# Mutating a minibinder against a stress-response A/B barrel protein

The target is a stress-response A/B barrel domain-containing protein from Candidatus Pelagibacteraceae.

Target sequence: MKKIFLILILSLFTTNSFADGHSNANGFSITLKVPMADAAKVEEMLMKHAKWMKETHPLTGEKKLNSYSIMKGPEWKNAGDPSQGTTGNIFYVLNEFYENPAGFANHQQLGSQWSEIQEFQTMLFTYQVGYAFPGTTIETIE

Starting minibinder: SEEEDSPFGLSPEEMTRKLKRFHDKLFSYLQKRLAERKRNGEDPSEVEAALAELREIKEKGEYKKVLKFMPV

Modelled complex:
Amino acid sequence: MKKIFLILILSLFTTNSFADGHSNANGFSITLKVPMADAAKVEEMLMKHAKWMKETHPLTGEKKLNSYSIMKGPEWKNAGDPSQGTTGNIFYVLNEFYENPAGFANHQQLGSQWSEIQEFQTMLFTYQVGYAFPGTTIETIE
Amino acid sequence: SEEEDSPFGLSPEEMTRKLKRFHDKLFSYLQKRLAERKRNGEDPSEVEAALAELREIKEKGEYKKVLKFMPV
């Protein structure tokens, strides 16, 4: 029986130095640009993602999720001149970081089992304007 | 309003065009990764499997399936 097809996307995108031959990535960041008219539907999907994360991702141990946040803010017409106002688009930034690369790998495996994964991927594909994936944390302040 | 199960702000034609572009760029990228792994004496099998799946997607025109490679 094959209910789930797991693609190890992380392994496809890693550069293999001769050090150890596996990824040291421990997270990722995604930026979405969303017209105001679409924002309610996008926020609904982001909240479903957050709920799934809360229900499935460990907060202790080797696979620990360290940080998960979603921020939103307006797109300015001209950041150097705020008097021009905003474009009517909203930026959403999703960040997630794990204690170890094993947690990030576990996230990908859990994602393959999530019933909303295809609709979420469709949303990301529609609105994404930037990815740091795979991501390696270079600094954190606690 | 459009009825082609487009729950977000792309028409079916725009979605298909973007999916084909994503497929082709991913295929080209993975070909480079395959060559790199072979040059470095690394196991090519995961990259070969992904390329085979992308070929099948293109042959069958099932471009929505390429979204499984979209990182989440």
């Amino acid at each position: 029986m094959k209910k789930i097809f797991l693609i190890l996307i992380l392994s496809l995108f890693t550069t293999n130095s001769f050090a150890d031959g596996h990824s040291n990535a421990n997270g990722f960041s995604i930026t979405l640009k969303v017209p105001m008219a679409d924002a309610a539907k996008v926020e609904e999907m982001l909240m479903k993602h957050a709920k799934w994360m809360k229900e499935t991702h460990p907060l202790t141990g080797e696979k620990k999720l360290n940080s998960y946040s979603i921020m939103k803010g307006p797109e300015w017409k001209n950041a150097g001149d705020p008097s021009q106002g905003t474009t009517g688009n909203i930026f959403y930034v999703l960040n997630e970081f794990y204690e170890n690369p094993a947690g990030f790998a576990n996230h990908q495996q859990l994602g393959s089992q999530w019933s909303e994964i295809q609709e979420f991927q469709t949303m990301l594909f529609t609105y994404q304007v930037g990815y740091a994936f795979p991501g390696t944390t270079i600094e954190t302040i606690e | 309003s459009e009825e082609e199960d487009s729950p977000f702000g792309l028409s079916p034609e725009e979605m298909t065009r973007k999916l084909k572009r994503f497929h082709d760029k991913l295929f080209s990228y993975l070909q480079k990764r395959l060559a790199e792994r072979k040059r470095n004496g690394e196991d090519p099998s995961e990259v070969e499997a992904a390329l085979a799946e992308l070929r099948e997607i293109k042959e069958k025109g099932e471009y929505k399936k390429v979204l499984k490679f979209m990182p989440v």

All structures and effects on binding described here are computed predictions, and none has been tested experimentally.

Variant 1. Arg37→Tyr with Lys68→Glu is expected to reduce affinity relative to the starting design, our first template. In the template, Arg37 in the binder's first helix hydrogen-bonds to the backbone of target Ser11, while Lys68 in the third helix only grazes target Phe5, Ile9 and Gln121. The variant cannot be placed reliably on the target, so its contacts are unknown. Either the loss of arginine's long hydrogen-bond donor or the charge reversal could be responsible. Neither mutation is kept.

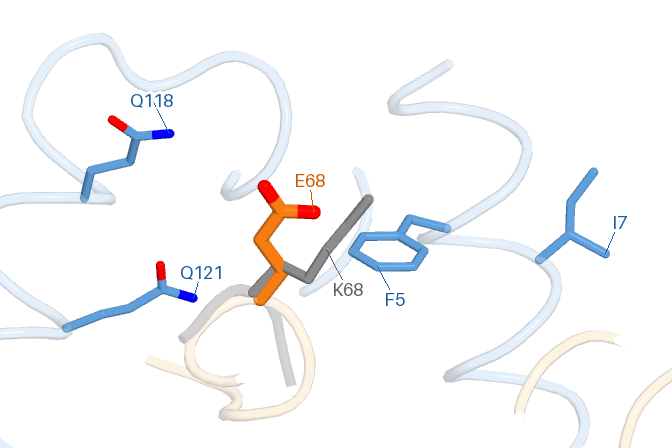
Lys68→Glu near target Phe5, Ile7, Gln118 and Gln121, with the old side chain gray, the new one orange and target residues blue. The close-ups each come from a single predicted structure, whose polar contacts are dashed; a bond that most other predictions lack is treated as absent in the text.

Variant 2. Phe8→Tyr with Gly41→Ala leaves predicted affinity about the same. Binder position 8, in the N-terminal loop, lies against target Lys41, Glu119, Met123, Thr126 and Tyr127. Tyrosine keeps these contacts and adds a hydrogen bond to Glu119, but loses phenylalanine's packing with Met45 and Thr122, which may cancel the gain. Binder position 41, also in a loop, makes no lasting contact as either residue. The template stays.

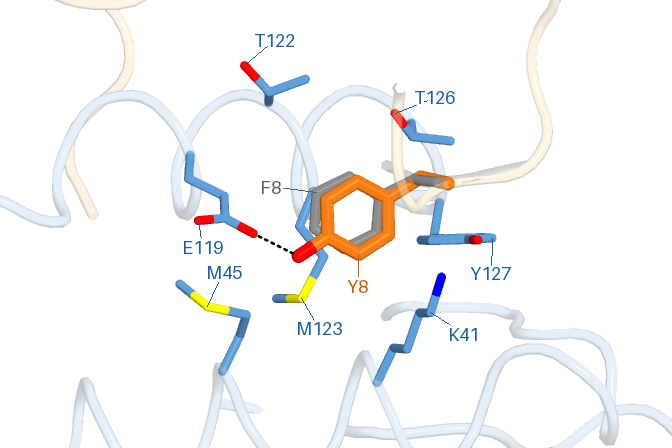
Phe8→Tyr among target Lys41, Met45, Glu119, Thr122, Met123, Thr126 and Tyr127.

Variant 3. Leu67→Ile and Lys68→Gln, neighbors in the third helix, are together expected to enhance affinity. Ile67 retains leucine's backbone hydrogen bond to target Gln121 and its packing against Gln121 and Phe125, and also reaches Thr122. Gln68 forms a backbone hydrogen bond to Gln121, which lysine only brushed. Since that bond uses the main chain, the benefit may come from better seating of this segment, although the two mutations cannot be separated. This variant becomes the template.

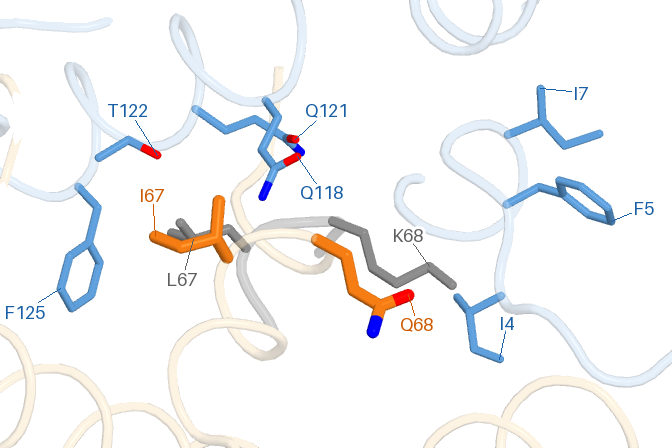
Leu67→Ile and Lys68→Gln beside target Phe5, Gln118, Gln121, Thr122 and Phe125.

Variant 4. Combining Arg33→Met with Pro71→Glu is expected to reduce affinity greatly, and no dependable binding pose emerges. In the template, Arg33 in the first helix hydrogen-bonds to the backbone of target Thr14, something methionine's side chain cannot reproduce. Pro71, in the binder's tail, rests against target Phe13, Tyr131 and Phe133, aromatic surroundings that probably suit a negative charge poorly. Both mutations are dropped.

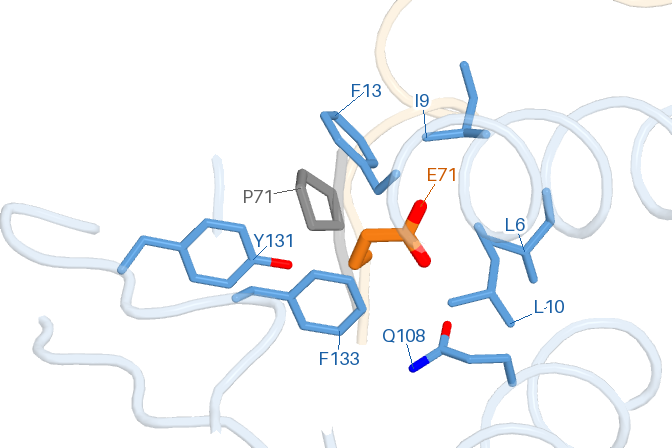
Pro71→Glu near target Leu10, Phe13, Tyr131 and Phe133.

Variant 5. With Phe8→Tyr and Met70→Ile, essentially no change in affinity is expected. Tyr8 again bonds to target Glu119, and exchanges contact with Thr122 for Val42. In the tail, Ile70 still touches target Gln121 and Phe125 but loses methionine's contacts with Leu124 and Tyr131, plausibly because its branched side chain has less reach. Gains and losses may balance, and the template is unchanged.

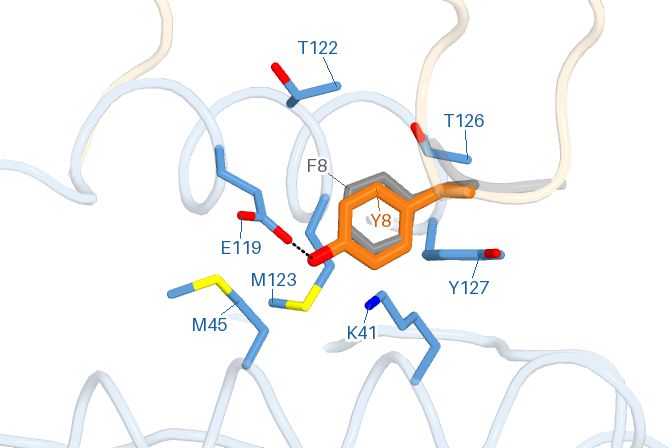
Phe8→Tyr with target Lys41, Glu119, Met123, Thr126 and Tyr127.

Variant 6. Arg33→Ala with Ala50→Gly is expected to reduce affinity. Ala33 loses the hydrogen bond to the backbone of target Thr14 and only skims Ser11. In the second helix, Gly50 lacks the methyl group that lay against target Leu12, and glycine also tends to destabilize helices. The binder shifts, and its Leu26 leaves target Phe13. Trimming both side chains seems to loosen the hold on the target's N-terminal region, so the template is retained.

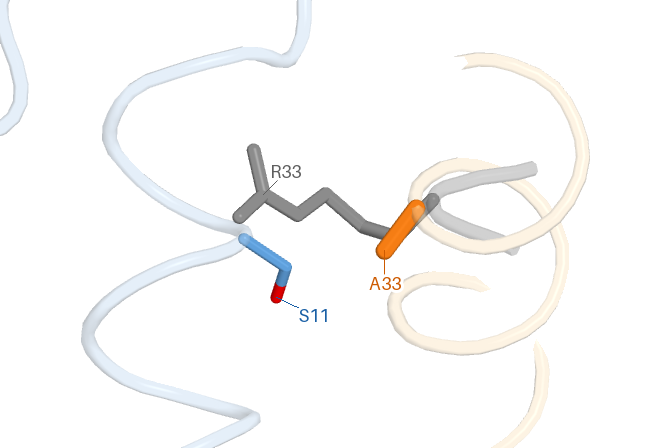
Arg33→Ala near target Ser11, with the old binder laid onto the new pose.

Variant 7. The pair Arg33→Ser and Gln68→Leu is expected to reduce affinity. Ser33 loses the bond to target Thr14, probably because it is too short, and makes only a glancing contact with Asn16. Leu68 packs against target Phe5 and Gln118 but gives up the backbone bond to Gln121. Binder Leu26 and Phe69 also lose contact with target Phe13 and Leu12, respectively. The new hydrophobic packing apparently does not compensate, and neither mutation is adopted.

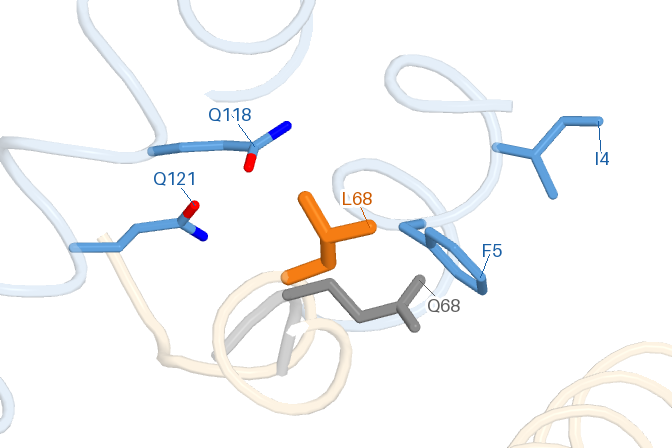
Gln68→Leu beside target Ile4, Phe5, Gln118 and Gln121.

Variant 8. Phe8→Tyr with Met70→Tyr is expected to enhance affinity. Tyr70 preserves methionine's backbone bond to target Gln121 and its packing with Gln121, Leu124, Phe125 and Tyr131, then adds a hydrogen bond to Gln128. Its ring suits this largely hydrophobic patch, and its hydroxyl offers a partner for the polar edge. Tyr8 bonds to target Glu119 as before. Because Tyr8 appeared in two neutral variants, Tyr70 is the likelier contributor, though it is not tested alone. The gain comes despite binder Arg33 and Arg37 losing their bonds to the target backbone. Both tyrosines enter the template.

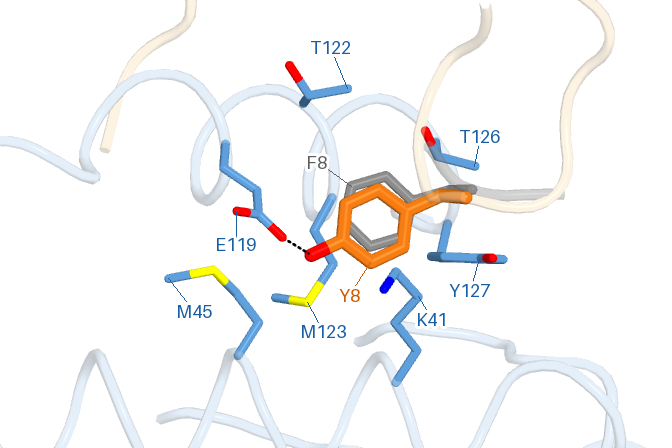
Phe8→Tyr against target Lys41, Glu119, Met123, Thr126 and Tyr127.

Variant 9. Leu19→Ile with Pro71→Glu is expected to reduce affinity sharply, leaving the binder's position uncertain. In the template, Leu19 in the first helix packs against target Phe125, and Pro71 against target Phe133. Isoleucine's branching could disturb the first contact, but glutamate at 71 has now appeared in two large losses, which points toward an unwelcome charge at a nonpolar site. The template stands.

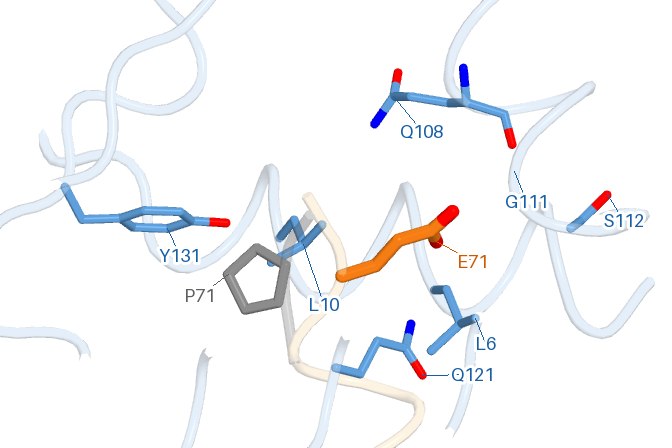
Pro71→Glu near target Leu6, Leu10, Gln108 and Tyr131.

Variant 10. For Glu53→Lys with Gln68→Phe, the prediction is greatly reduced affinity. Glu53 in the second helix forms a salt bridge with target Lys3, and the mutation removes it and may put like charges close together. Phe68, like Leu68 earlier, loses the backbone bond to target Gln121. Both new residues still touch target Phe5. Charge reversal and added bulk are each plausible causes, and both mutations are discarded.

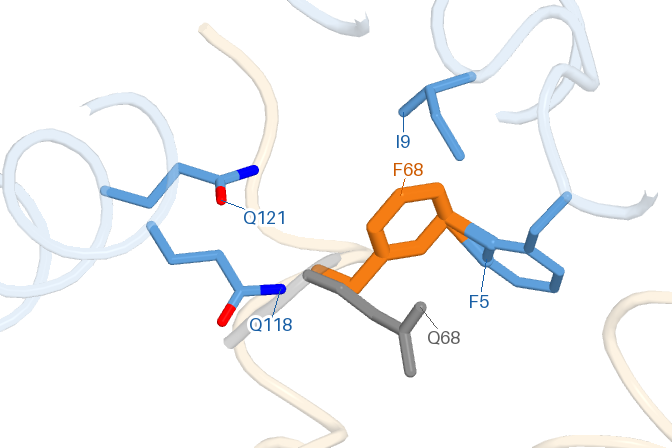
Gln68→Phe beside target Phe5, Ile9, Gln118 and Gln121.

Variant 11. Pro7→Ala with Ile67→Leu is expected to reduce affinity. In the N-terminal loop, Ala7 replaces proline's packing against target Lys41 with a backbone hydrogen bond. Leu67 keeps its backbone bond to target Gln121 and touches Thr122 and Phe125, but no longer packs with Gln118 or Gln121. Losing proline may loosen the loop that presents binder Tyr8, although the contacts do not settle the cause. The template remains as it was.

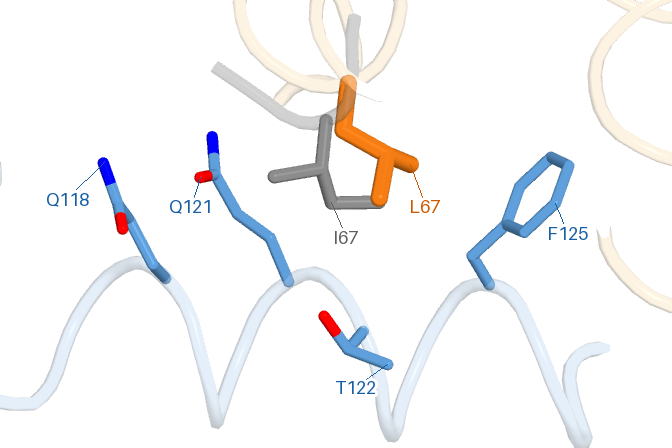
Ile67→Leu near target Gln118, Gln121, Thr122 and Phe125.

Variant 12. Introducing Gly9→Ala and Ile67→Lys is expected to reduce affinity. Ala9 loses the loop's backbone hydrogen bond to target Tyr127, perhaps because that bond needs a conformation glycine adopts more easily. Lys67 gains a hydrogen bond to target Gln118 but abandons Thr122 and Phe125. The pose moves, and binder Phe22 also leaves target Phe125. A new polar bond seems a poor exchange for these losses, and the variant is set aside.

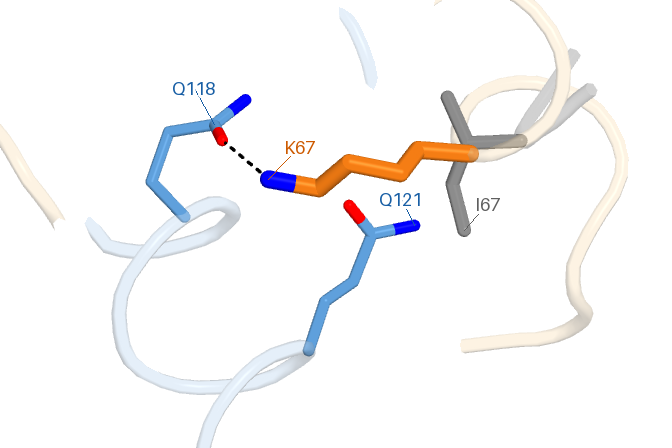
Ile67→Lys near target Gln118 and Gln121, with the old binder superimposed on the new pose.

Variant 13. Tyr8→Phe and Tyr70→Leu together are expected to reduce affinity. Both replacements keep the packing of the tyrosines, but the hydrogen bonds from position 8 to target Glu119 and from position 70 to target Gln128 disappear. Binder Gln68 also loses its backbone bond to target Gln121. This suggests that at least one hydroxyl contributes beyond simple packing, so the template keeps both tyrosines.

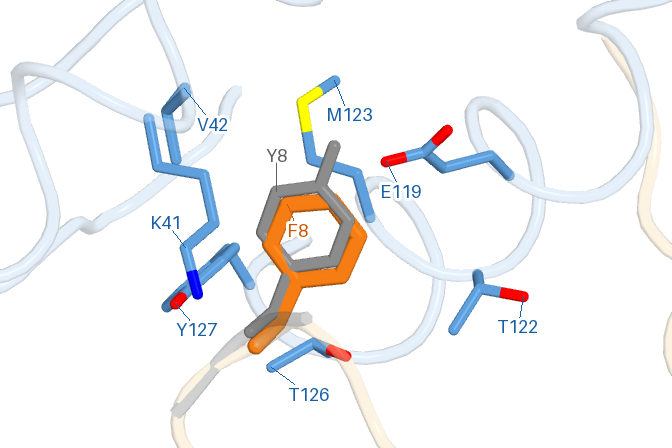
Tyr8→Phe among target Lys41, Glu119, Thr122, Met123, Thr126 and Tyr127.

Variant 14. Lys18→Leu with Phe69→Tyr is expected to reduce affinity substantially, and the model finds no convincing arrangement of the complex. In the template, Lys18 in the first helix lies against target Phe125, and Phe69 in the third helix against target Phe5. Leucine removes lysine's reach and charged tip, while tyrosine may push a hydroxyl into nonpolar surroundings. Both explanations are tentative, and neither mutation is carried forward.

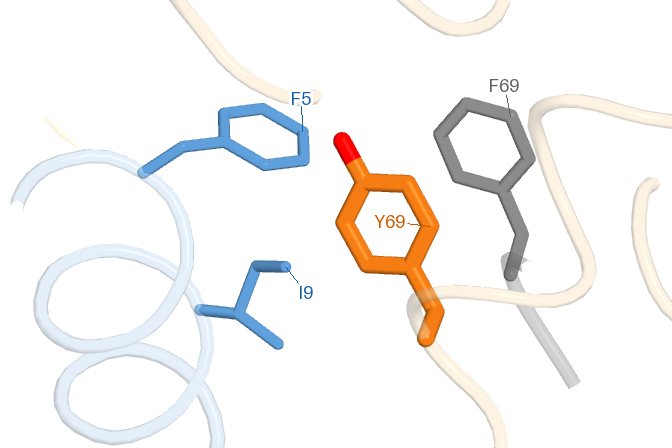
Phe69→Tyr beside target Phe5 and Ile9.

Variant 15. Ile67→Leu with Pro71→Val is expected to enhance affinity. Val71 retains the backbone hydrogen bond to target Tyr131 and the packing with Phe133, and adds target Leu10, Phe13 and Phe104. A compact hydrophobic side chain appears to fit this cluster well. Leu67 keeps its backbone bond to target Gln121 but packs only against Phe125. Elsewhere, binder Leu26 and Tyr29 regain target Phe13. Since Leu67 makes fewer contacts and was part of the loss in variant 11, valine probably drives the gain, though it is not isolated. This becomes the template.

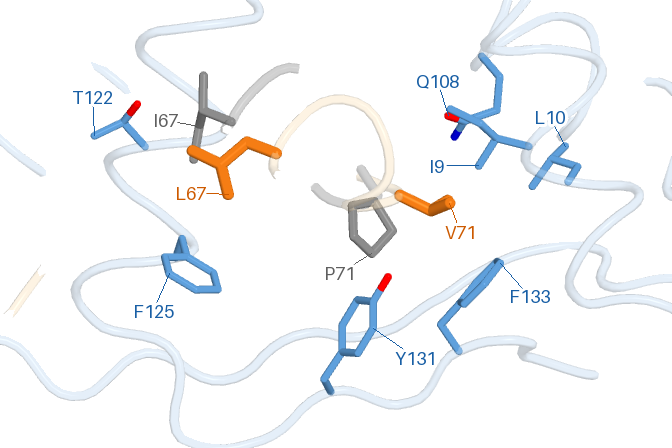
Pro71→Val and Ile67→Leu with target Leu10, Thr122, Phe125, Tyr131 and Phe133.

Variant 16. Tyr8→Ile with Phe69→Val is expected to reduce affinity severely, with no trustworthy pose to inspect. The template's Tyr8 spans target Lys41, Glu119, Met123, Thr126 and Tyr127, while its Phe69 covers target Phe5 and Leu12. Smaller branched side chains probably cannot cover these surfaces, and isoleucine cannot supply the bond to Glu119. The template is kept.

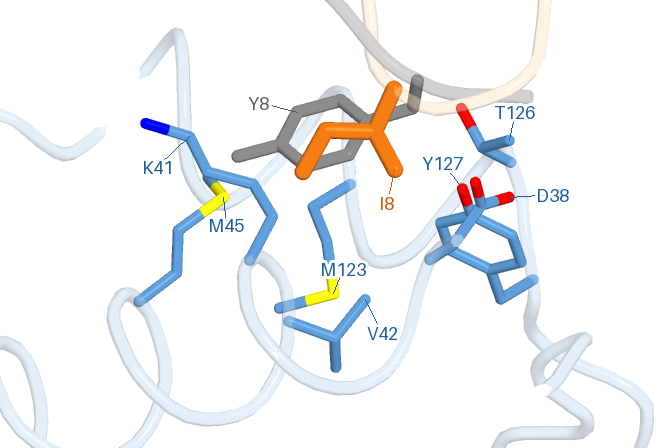
Tyr8→Ile near target Lys41, Met45, Met123, Thr126 and Tyr127.

The best design overall is variant 15, with a confidently modeled interface and much higher predicted affinity than the start. It carries Phe8→Tyr, Lys68→Gln, Met70→Tyr and Pro71→Val, while position 67 has returned to leucine.

Final minibinder: SEEEDSPYGLSPEEMTRKLKRFHDKLFSYLQKRLAERKRNGEDPSEVEAALAELREIKEKGEYKKVLQFYVV

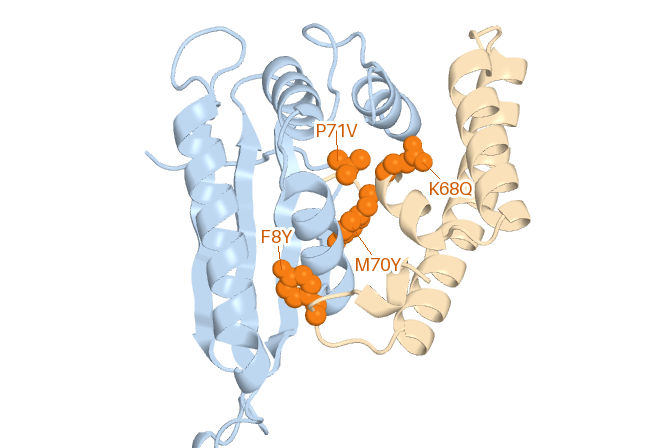
The final complex, with the target pale blue, the binder pale orange and side chains that differ from the start shown as orange spheres.

For this target, the predictions favor an aromatic residue at binder position 8, flanked by Pro7 and Gly9, and a hydrophobic surface around target Phe125, supplied by binder Met15, Leu19, Phe22, leucine or isoleucine at 67, and the stem of Lys18. At the binder's C-terminal end, they favor glutamine at 68, phenylalanine at 69, a tyrosine at 70 that reaches target Gln128, and a compact nonpolar residue such as valine at 71. Backbone hydrogen bonds from this segment to target Gln121 and Tyr131 persist through every template. Along target residues 11 to 14, the final model pairs packing by binder Leu26, Tyr29 and Ala50 with long hydrogen-bond donors at 33 and 37.

The predictions argue against negative charge at binder position 71, positive charge at 53 or 67, large hydrophobic residues at 68, replacing Arg33, and shrinking the rings at 8 and 69. Because every mutation was tried with a partner, these preferences remain inferences, best supported where a pattern recurs.